Changing a nanobody against a bacterial YdhG-like protein

An arginine stands out in this site on a bacterial YdhG-like domain-containing protein, offering a binder both a positive charge and a long side chain to lean against. Every structure and outcome here comes from computation, with nothing measured at the bench.

Target sequence: MAKNKTTETTDSVTDFINAVEDQAKRNDAFELLKIMQEETGFEPKMWGPAIIGFGSYDYKYDSGHEGSAPLAAFSPRKAAISLYCYTPENREELLLKLGKHKSGKGCIYIKKLADIDLEILKKIISLSVENLNKLYPKNKT

Starting nanobody: QLQLVESGGGLVQAGGSMRLSCAASRNIEDWNVGWHRQAPGKQRELVAKILLGSTDYADSVKGRFTISRDNTKNTVYLQMNSLKVEDTAVYYCAAGEGLVPFDYWGQGTQVTVSS

Backbone model:
Amino acid sequence: MAKNKTTETTDSVTDFINAVEDQAKRNDAFELLKIMQEETGFEPKMWGPAIIGFGSYDYKYDSGHEGSAPLAAFSPRKAAISLYCYTPENREELLLKLGKHKSGKGCIYIKKLADIDLEILKKIISLSVENLNKLYPKNKT
Amino acid sequence: QLQLVESGGGLVQAGGSMRLSCAASRNIEDWNVGWHRQAPGKQRELVAKILLGSTDYADSVKGRFTISRDNTKNTVYLQMNSLKVEDTAVYYCAAGEGLVPFDYWGQGTQVTVSS
């Protein structure tokens, strides 16, 4: 019997988080899921085998190839939780206020939610949505 | 700062196989890594990419090329099988920590496929 695609998508995210072996990271991932869903207004979806994303935008590589990516996303990894949010103009100011983290170009790594200021996190998430929608408008009516 | 060094290019007969390697100067396990190519007079095109276990391929190479990584060696590979003359290009390794842009590029390795 064919299953409802919407229900299957939601179960896939829950199944992924439940497979995270560390209980504290699993609990943080469920809390982060709730935070990102509330801040973005989008249902969570799996982007490949390991990334939980919210919303989408269409982009073009420098090579001219096109693709899609989430407006905000995270991935619970073995060593950290990776956050994928785009805040170029305010990045350094926000990171100074965020709390304990490491950063790379295009990502933020945290050990646990308790290490960071959740209001700053929410700001980072909401700015990611705003900035990406401005930069890559979907041209919808 | 990240350095990427490609190796494994050269001359190969059509129908042959070749493996390219991209060695990174540090751990890139969670990074977006891609192979691009640029043939003479053509735009650079994405050939394959890998991010956290997800792979994607250009239509022109699907079923013939395989991207993989060995995180113990900080190395990403492109296995190229059933090579065609049109696969002749300079192949570039690229990597980035974000979901989309590649911030670091190697200097490229020439692949020439002869008939």
């Amino acid at each position: 019997m064919a299953k409802n695609k919407t229900t299957e998508t939601t179960d896939s995210v829950t199944d992924f988080i439940n497979a995270v072996e560390d209980q504290a990271k699993r609990n943080d991932a469920f809390e982060l899921l709730k935070i990102m869903q509330e801040e973005t207004g989008f249902e969570p979806k799996m982007w490949g085998p390991a990334i939980i994303g919210f919303g989408s935008y269409d982009y073009k590589y420098d090579s001219g190839h096109e693709g899609s990516a989430p407006l905000a996303a995270f991935s619970p990894r073995k060593a950290a939780i990776s956050l994928y949010c785009y805040t170029p103009e305010n990045r350094e100011e926000l990171l100074l206020k965020l709390g304990k983290h490491k950063s790379g170009k295009g990502c933020i790594y945290i050990k646990k939610l308790a290490d960071i200021d959740l209001e700053i996190l929410k700001k980072i998430i909401s700015l990611s949505v705003e900035n990406l929608n401005k930069l890559y408008p979907k041209n919808k009516t | 700062q990240l350095q990427l060094v490609e190796s494994g290019g050269g001359l190969v007969q059509a129908g042959g196989s070749m493996r390219l390697s991209c060695a990174a100067s540090r751990n890139i396990e969670d990074w977006n890594v891609g192979w691009h190519r640029q043939a003479p007079g053509k735009q650079r095109e994405l050939v394959a990419k890998i991010l956290l276990g997800s792979t994607d391929y250009a239509d022109s190479v699907k079923g013939r090329f395989t991207i993989s990584r060995d995180n113990t060696k900080n190395t990403v590979y492109l296995q190229m099988n059933s090579l065609k003359v049109e696969d002749t290009a300079v192949y570039y390794c690229a990597a980035g920590e974000g979901l989309v842009p590649f911030d670091y590029w190697g200097q490229g390795t020439q692949v020439t496929v002869s008939s």

Numbering is sequential along each chain, with no antibody scheme. At the start, binder Asp30 pairs with target Arg77, binder Leu51 and Leu52 cover target Ile51, and the CDR3 loop meets target Tyr59, Tyr84 and Tyr109. Each variant changes the reference, the best binder so far, and is compared with it. Changes carry forward only where stated.

1. Q: What do Lys49Tyr and Glu97Tyr do, when Lys49 hydrogen-bonds to target Tyr61, and Glu97 lies against target Gly104 and Cys107 while bonding to Tyr109? A: They are predicted to be severely damaging. No reliable binding arrangement emerges. The rings may crowd these polar sites, but neither can be blamed alone.

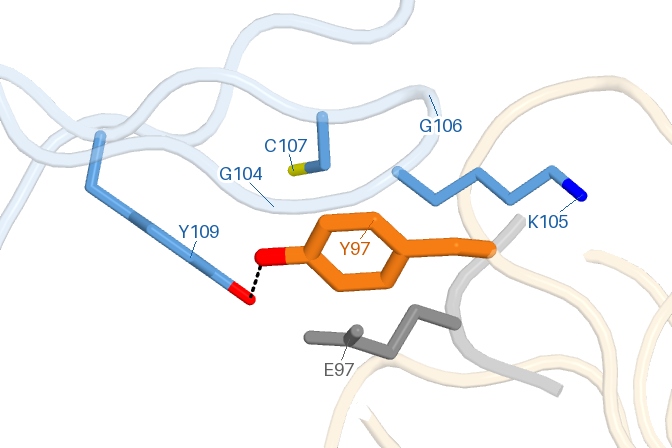
Glu97Tyr is shown near target Gly104, Cys107 and Tyr109, with the old side chain gray, the new one orange and target residues blue. Only one of the repeated predictions is pictured each time, with dashes for its possible hydrogen bonds; a bond that most other predictions lack is treated as absent in the text.

2. Q: Ile28 has no lasting target contact, while Glu97 reaches target Gly104, Cys107 and Tyr109. How do Ile28Thr and Glu97Ser fare? A: They are expected to help, and this variant becomes the reference. Ser97 hydrogen-bonds to the backbone of target Lys105 and Gly106, which may suit a short polar side chain. Thr28 stays unengaged. Binder Asp56 gains a hydrogen bond to target His65, while binder Gly98 loses its backbone bond to target Lys105.

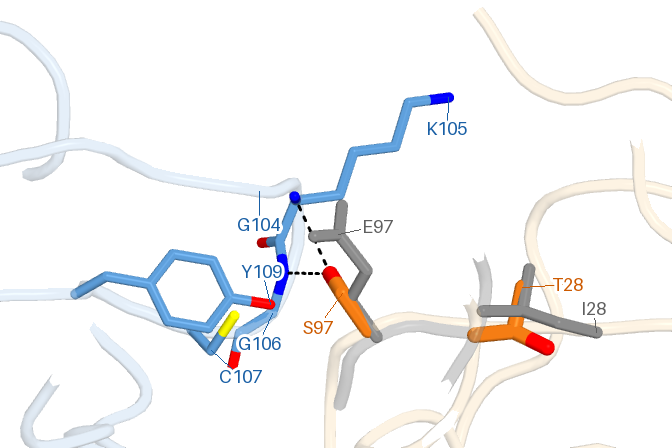
Glu97Ser and Ile28Thr are shown with target Lys105, Gly106 and Tyr109.

3. Q: What about Ala58Asp and Ser97Ile, where Ala58 grazes target His65 and Ser97 bonds to the backbone of target Lys105 and Gly106? A: The pair is expected to hurt badly. The binder's placement becomes uncertain. Isoleucine lacks serine's hydroxyl, a plausible cost, though the new charge at 58 could also matter.

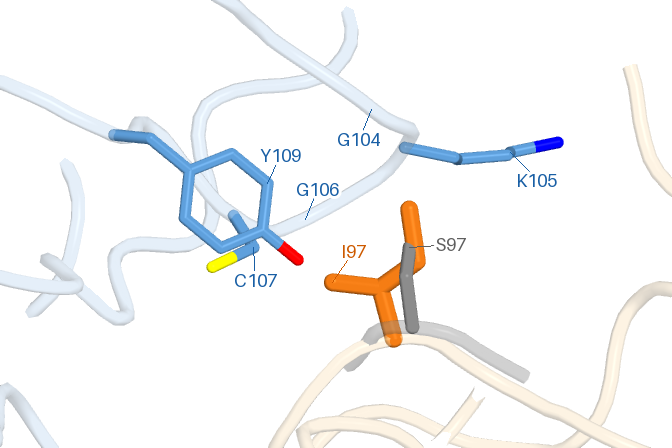
Ser97Ile is shown beside target Lys105 and Gly106.

4. Q: Asp30 forms a salt bridge with target Arg77, and Val100 rests against target Tyr59 and Tyr61. What follows from Asp30Tyr and Val100Thr? A: The prediction is strongly damaging. Tyr30 contacts target Arg77, Tyr84 and Tyr109 but cannot pair charges. Thr100 keeps a backbone bond to target Tyr61 without packing against it, and binder Lys49 loses its bond to that tyrosine. Lost charge pairing and nonpolar contact may both contribute.

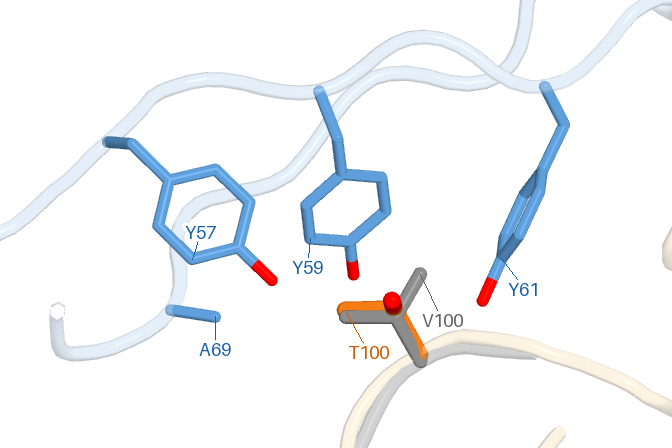
Val100Thr is shown with target Tyr59 and Tyr61.

5. Q: How do Trp31Ile and Lys49Trp perform, given that Trp31 brushes target Tyr109 and Lys49 hydrogen-bonds to target Tyr59 and Tyr61? A: They are expected to hurt greatly. The binder sits differently, with Ile31 against target Lys105 and Trp49 just reaching target Asn4 and Lys5. Tryptophan may not fit where slender lysine does.

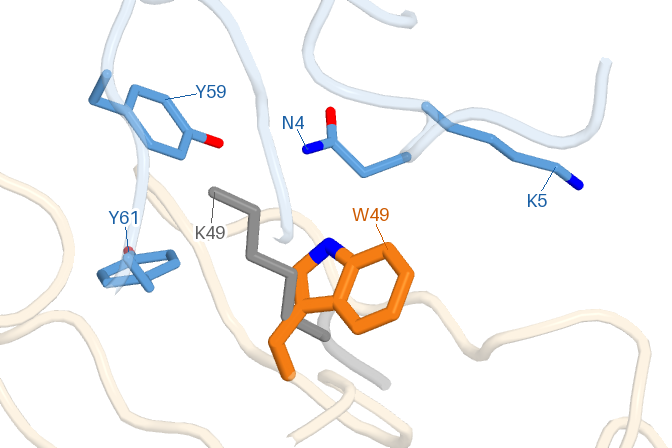
Lys49Trp is shown with target Asn4, Lys5, Tyr59 and Tyr61.

6. Q: Glu29 lightly touches target Arg77, and Gly98 skims target Tyr84 and Gly106. What comes of Glu29Asp and Gly98Leu? A: This variant is predicted to be highly damaging. It yields no dependable complex to inspect. CDR3 may need glycine's small size or flexibility, although that change is not isolated.

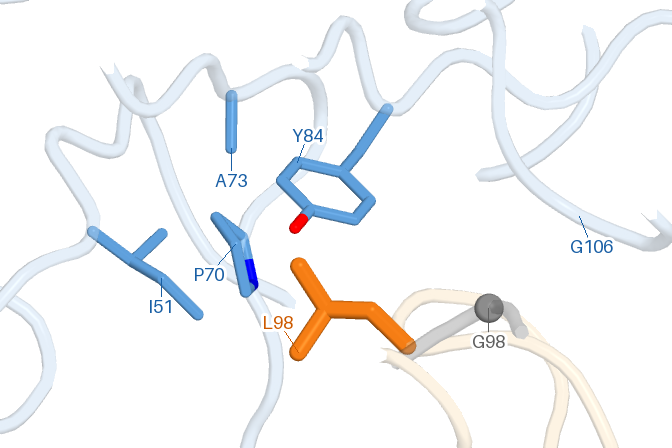
Gly98Leu is shown near target Tyr84 and Gly106.

7. Q: What happens with Leu51Trp and Val100Pro, where Leu51 covers target Ile51 and Val100 meets target Tyr59 and Tyr61? A: They are expected to hurt. Trp51 extends to target Pro70 and Tyr84, while Pro100 contacts target Tyr57, Tyr59 and Ala69. Further contacts form, but binder Asp30 stops packing against target Arg77, and hydrogen bonds to target Tyr61 and His65 disappear. The losses apparently outweigh the added packing.

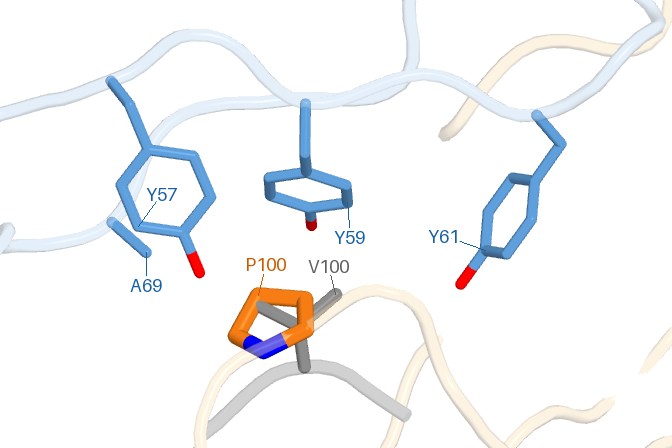
Val100Pro is shown among target Tyr57, Tyr59, Tyr61 and Ala69.

8. Q: Leu52 nestles against target Ala50, Ile51 and Arg77, and Val100 against target Tyr59 and Tyr61. How do Leu52Phe and Val100Ala fare? A: They are predicted to be severely damaging. The binder finds no convincing position. Phenylalanine may crowd one patch while alanine underfills the other.

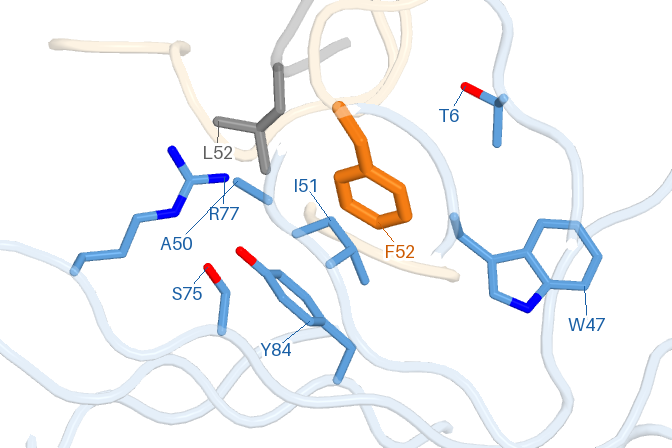
Leu52Phe is shown with target Ala50, Ile51 and Arg77.

9. Q: What do Ala58Leu and Ser97Thr do, with Ala58 at the edge of target His65 and Ser97 bonded to target Lys105 and Gly106? A: They are expected to hurt badly. The modelled complex is unreliable. Threonine retains a hydroxyl, so its extra methyl group or the larger residue at 58 may be responsible.

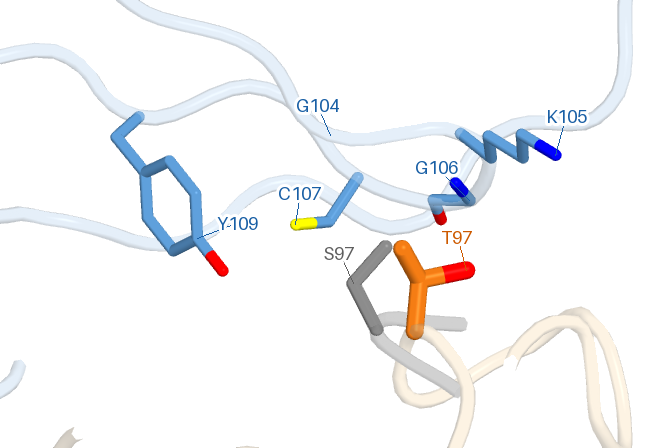
Ser97Thr, overlaid on the reference's pose, is shown with target Lys105 and Gly106.

10. Q: Asp30 pairs with target Arg77, and Gly53 grazes target Pro49. What about Asp30Thr and Gly53Arg? A: Together they are predicted to be very damaging. No trustworthy contacts can be read, but removing an acid and adding a base plausibly disfavors a site containing arginine.

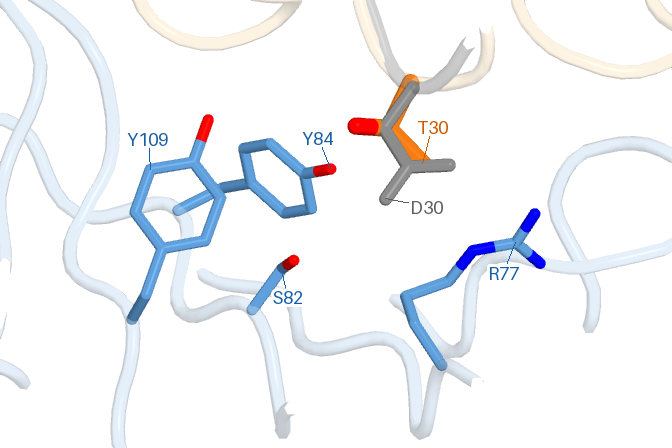
Asp30Thr, overlaid on the reference's pose, is shown with target Arg77 and Tyr84.

11. Q: How do Ser97Glu and Pro101Asn perform, when Ser97 bonds to target Lys105 and Gly106 and Pro101 has no persistent partner? A: They are predicted to be advantageous, and both enter the reference. The restored Glu97 lies against target Gly104 and Tyr109, hydrogen-bonding to Tyr109 and, backbone to backbone, to Gly106. Asn101 only brushes target Lys105 and Gly106. Binder Lys49 loses its tyrosine bonds, and binder Val100 its packing against target Tyr61. Since 97 merely reverts, replacing proline may let the loop settle better.

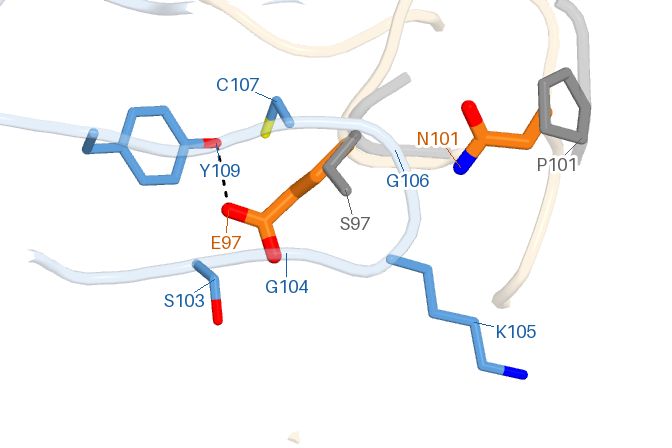
Ser97Glu and Pro101Asn are shown with target Gly104, Lys105, Gly106 and Tyr109.

12. Q: Gly98 skims target Tyr84, Gly106 and Cys107, while Leu99 presses against target Pro70 and Tyr84. What follows from Gly98Asn and Leu99Asn? A: They are expected to hurt greatly. The binding arrangement is left unresolved. A polar amide probably replaces leucine poorly against these rings, and any side chain at 98 may crowd the loop.

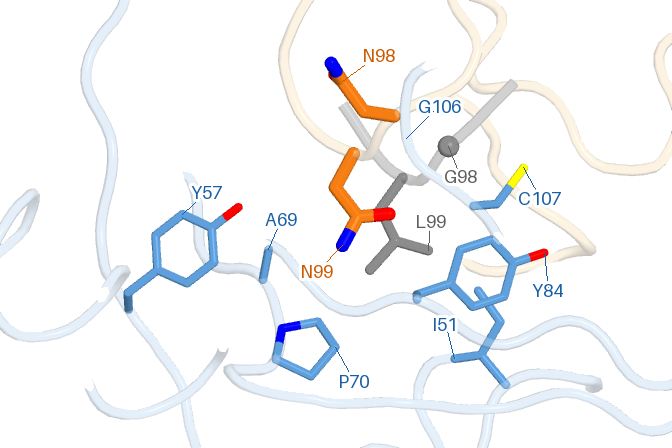
Leu99Asn and Gly98Asn are shown with target Pro70, Tyr84 and Gly106.

13. Q: What of Asp30Glu and Leu52Tyr, where Asp30 pairs with target Arg77 and Leu52 rests on target Ile51 and Arg77? A: The variant is predicted to be damaging. Glu30 keeps the salt bridge and hydrogen-bonds to target Ser82. Tyr52 adds packing against target Pro49 and Ala50 and a bond to Tyr84, while binder Lys49 regains its bond to target Tyr59. These richer contacts do not explain the result.

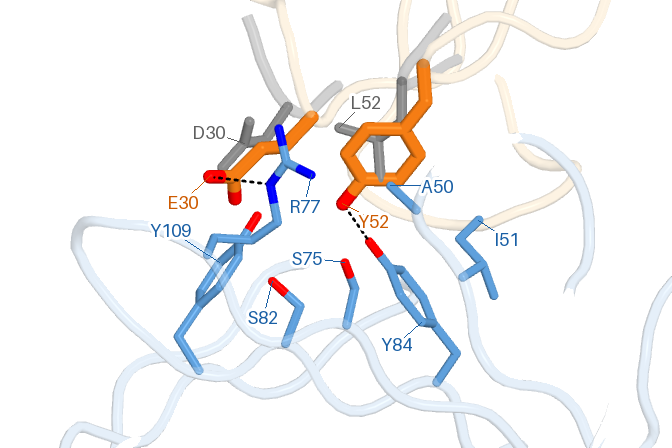
Leu52Tyr and Asp30Glu are shown with target Ile51, Arg77, Ser82 and Tyr84.

14. Q: Thr55 grazes target Asn4 and Lys5, and Glu97 engages target Gly104, Gly106 and Tyr109. How do Thr55Gln and Glu97Phe fare? A: They are expected to hurt badly. Gln55 makes a backbone bond with target Asn4, and binder Ser54 meets target Thr6. Phe97 adds packing against target Cys107 but loses the hydrogen bond to Tyr109, suggesting that bulk cannot replace polarity here.

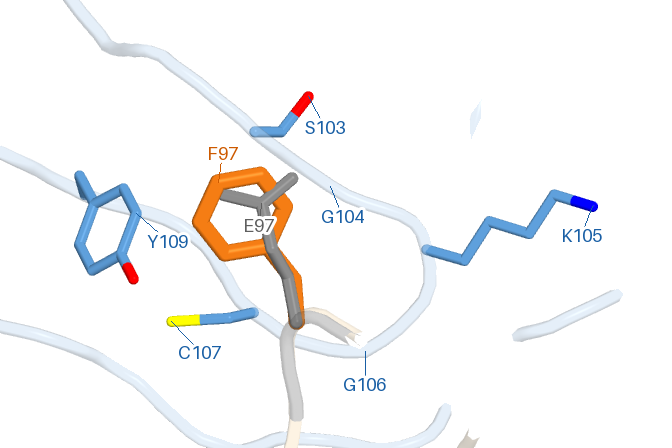
Glu97Phe is shown against target Gly104, Cys107 and Tyr109.

15. Q: What do Ser54Phe and Asp103Ser do, when Ser54 lightly touches target Lys5, Thr6 and Trp47 through Pro49, and Asp103 leans on target Lys105? A: They are predicted to be damaging. Phe54 settles on target Trp47 and Gly48, while Ser103 scarcely reaches target Lys105. Binder Glu29 gains a salt bridge to target Arg77, and binder Glu97 meets target Cys107. Losing an acid beside lysine may cost more than these contacts return.

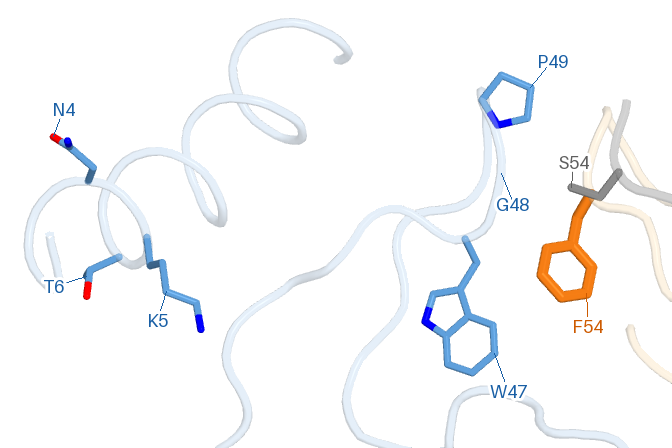
Ser54Phe is shown with target Trp47, Gly48 and Pro49.

16. Q: What if Ser54Phe comes with Val100Ile, where Ser54 skims those same loops and Val100 contacts target Tyr59 and bonds through its backbone to Tyr61? A: This pair is also expected to hurt. Ile100 keeps valine's contacts, Phe54 lies on target Gly48, and binder Glu29 again pairs with target Arg77. The contacts reveal no cause, though the recurring phenylalanine is a suspect.

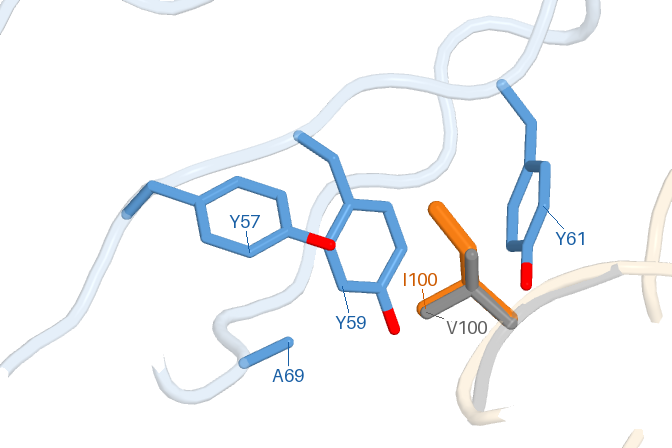
Val100Ile is shown beside target Tyr59 and Tyr61.

17. Q: Asn32 has no stable target partner, and Ser54 only brushes the target loops around Lys5 and Pro49. How do Asn32Leu and Ser54Pro perform? A: They are predicted to be advantageous, and both are kept. Pro54 fits against target Lys5 and Pro49, while Leu32 remains unengaged. Binder Lys49 regains bonds to target Tyr59 and Tyr61, and binder Asp56 rests on target His65, though binder Glu97 loses its backbone bond to target Gly106. Proline may steady CDR2, and Leu32 could contribute indirectly.

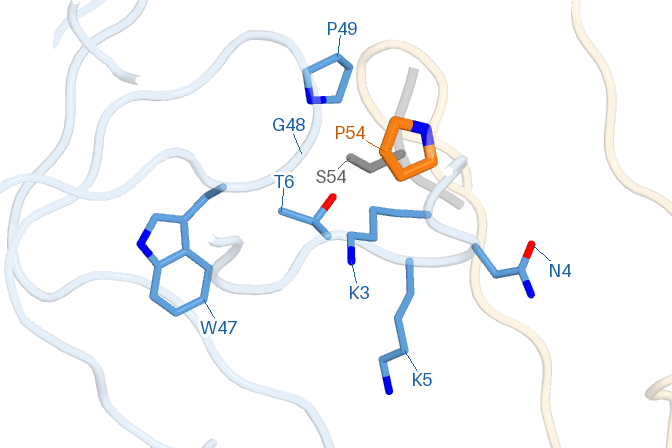
Ser54Pro is shown with target Lys5 and Pro49.

The best design is variant 17, which carries Ile28Thr, Asn32Leu, Ser54Pro and Pro101Asn. It is predicted to be far better than the start, with a confidently modelled interface.

Final nanobody: QLQLVESGGGLVQAGGSMRLSCAASRNTEDWLVGWHRQAPGKQRELVAKILLGPTDYADSVKGRFTISRDNTKNTVYLQMNSLKVEDTAVYYCAAGEGLVNFDYWGQGTQVTVSS

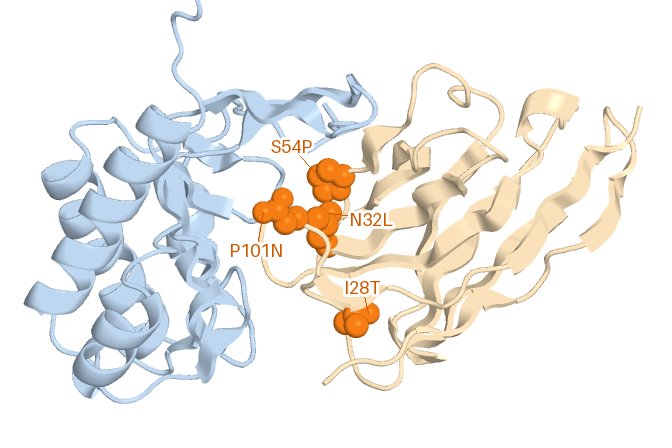
The final complex shows the target in pale blue and the binder in pale orange, with side chains that differ from the start as orange spheres.

Because changes come in pairs, preferences at single positions remain inferences. The predictions favor binder Asp30 opposite target Arg77, along with moderately sized nonpolar side chains: Leu51 and Leu52 on target Ile51, Leu99 on target Pro70 and Tyr84, and Val100 on target Tyr59 and Tyr61. Binder Leu46 and Phe102 also meet target Tyr61. The favored polar partners are Lys49 for target Tyr59 and Tyr61, Asp56 for target His65, Asp103 for target Lys105, and glutamate or serine at binder 97 for the target stretch from Gly104 to Tyr109.

In the binder's loops, the predictions favor proline at 54, glycine at 98 and asparagine over proline at 101. They argue against aromatic rings at 49, 51, 52, 54 or 97, isoleucine or threonine at 97, and replacing Asp30, Ala58, Leu99 or Val100, even when a variant makes additional contacts.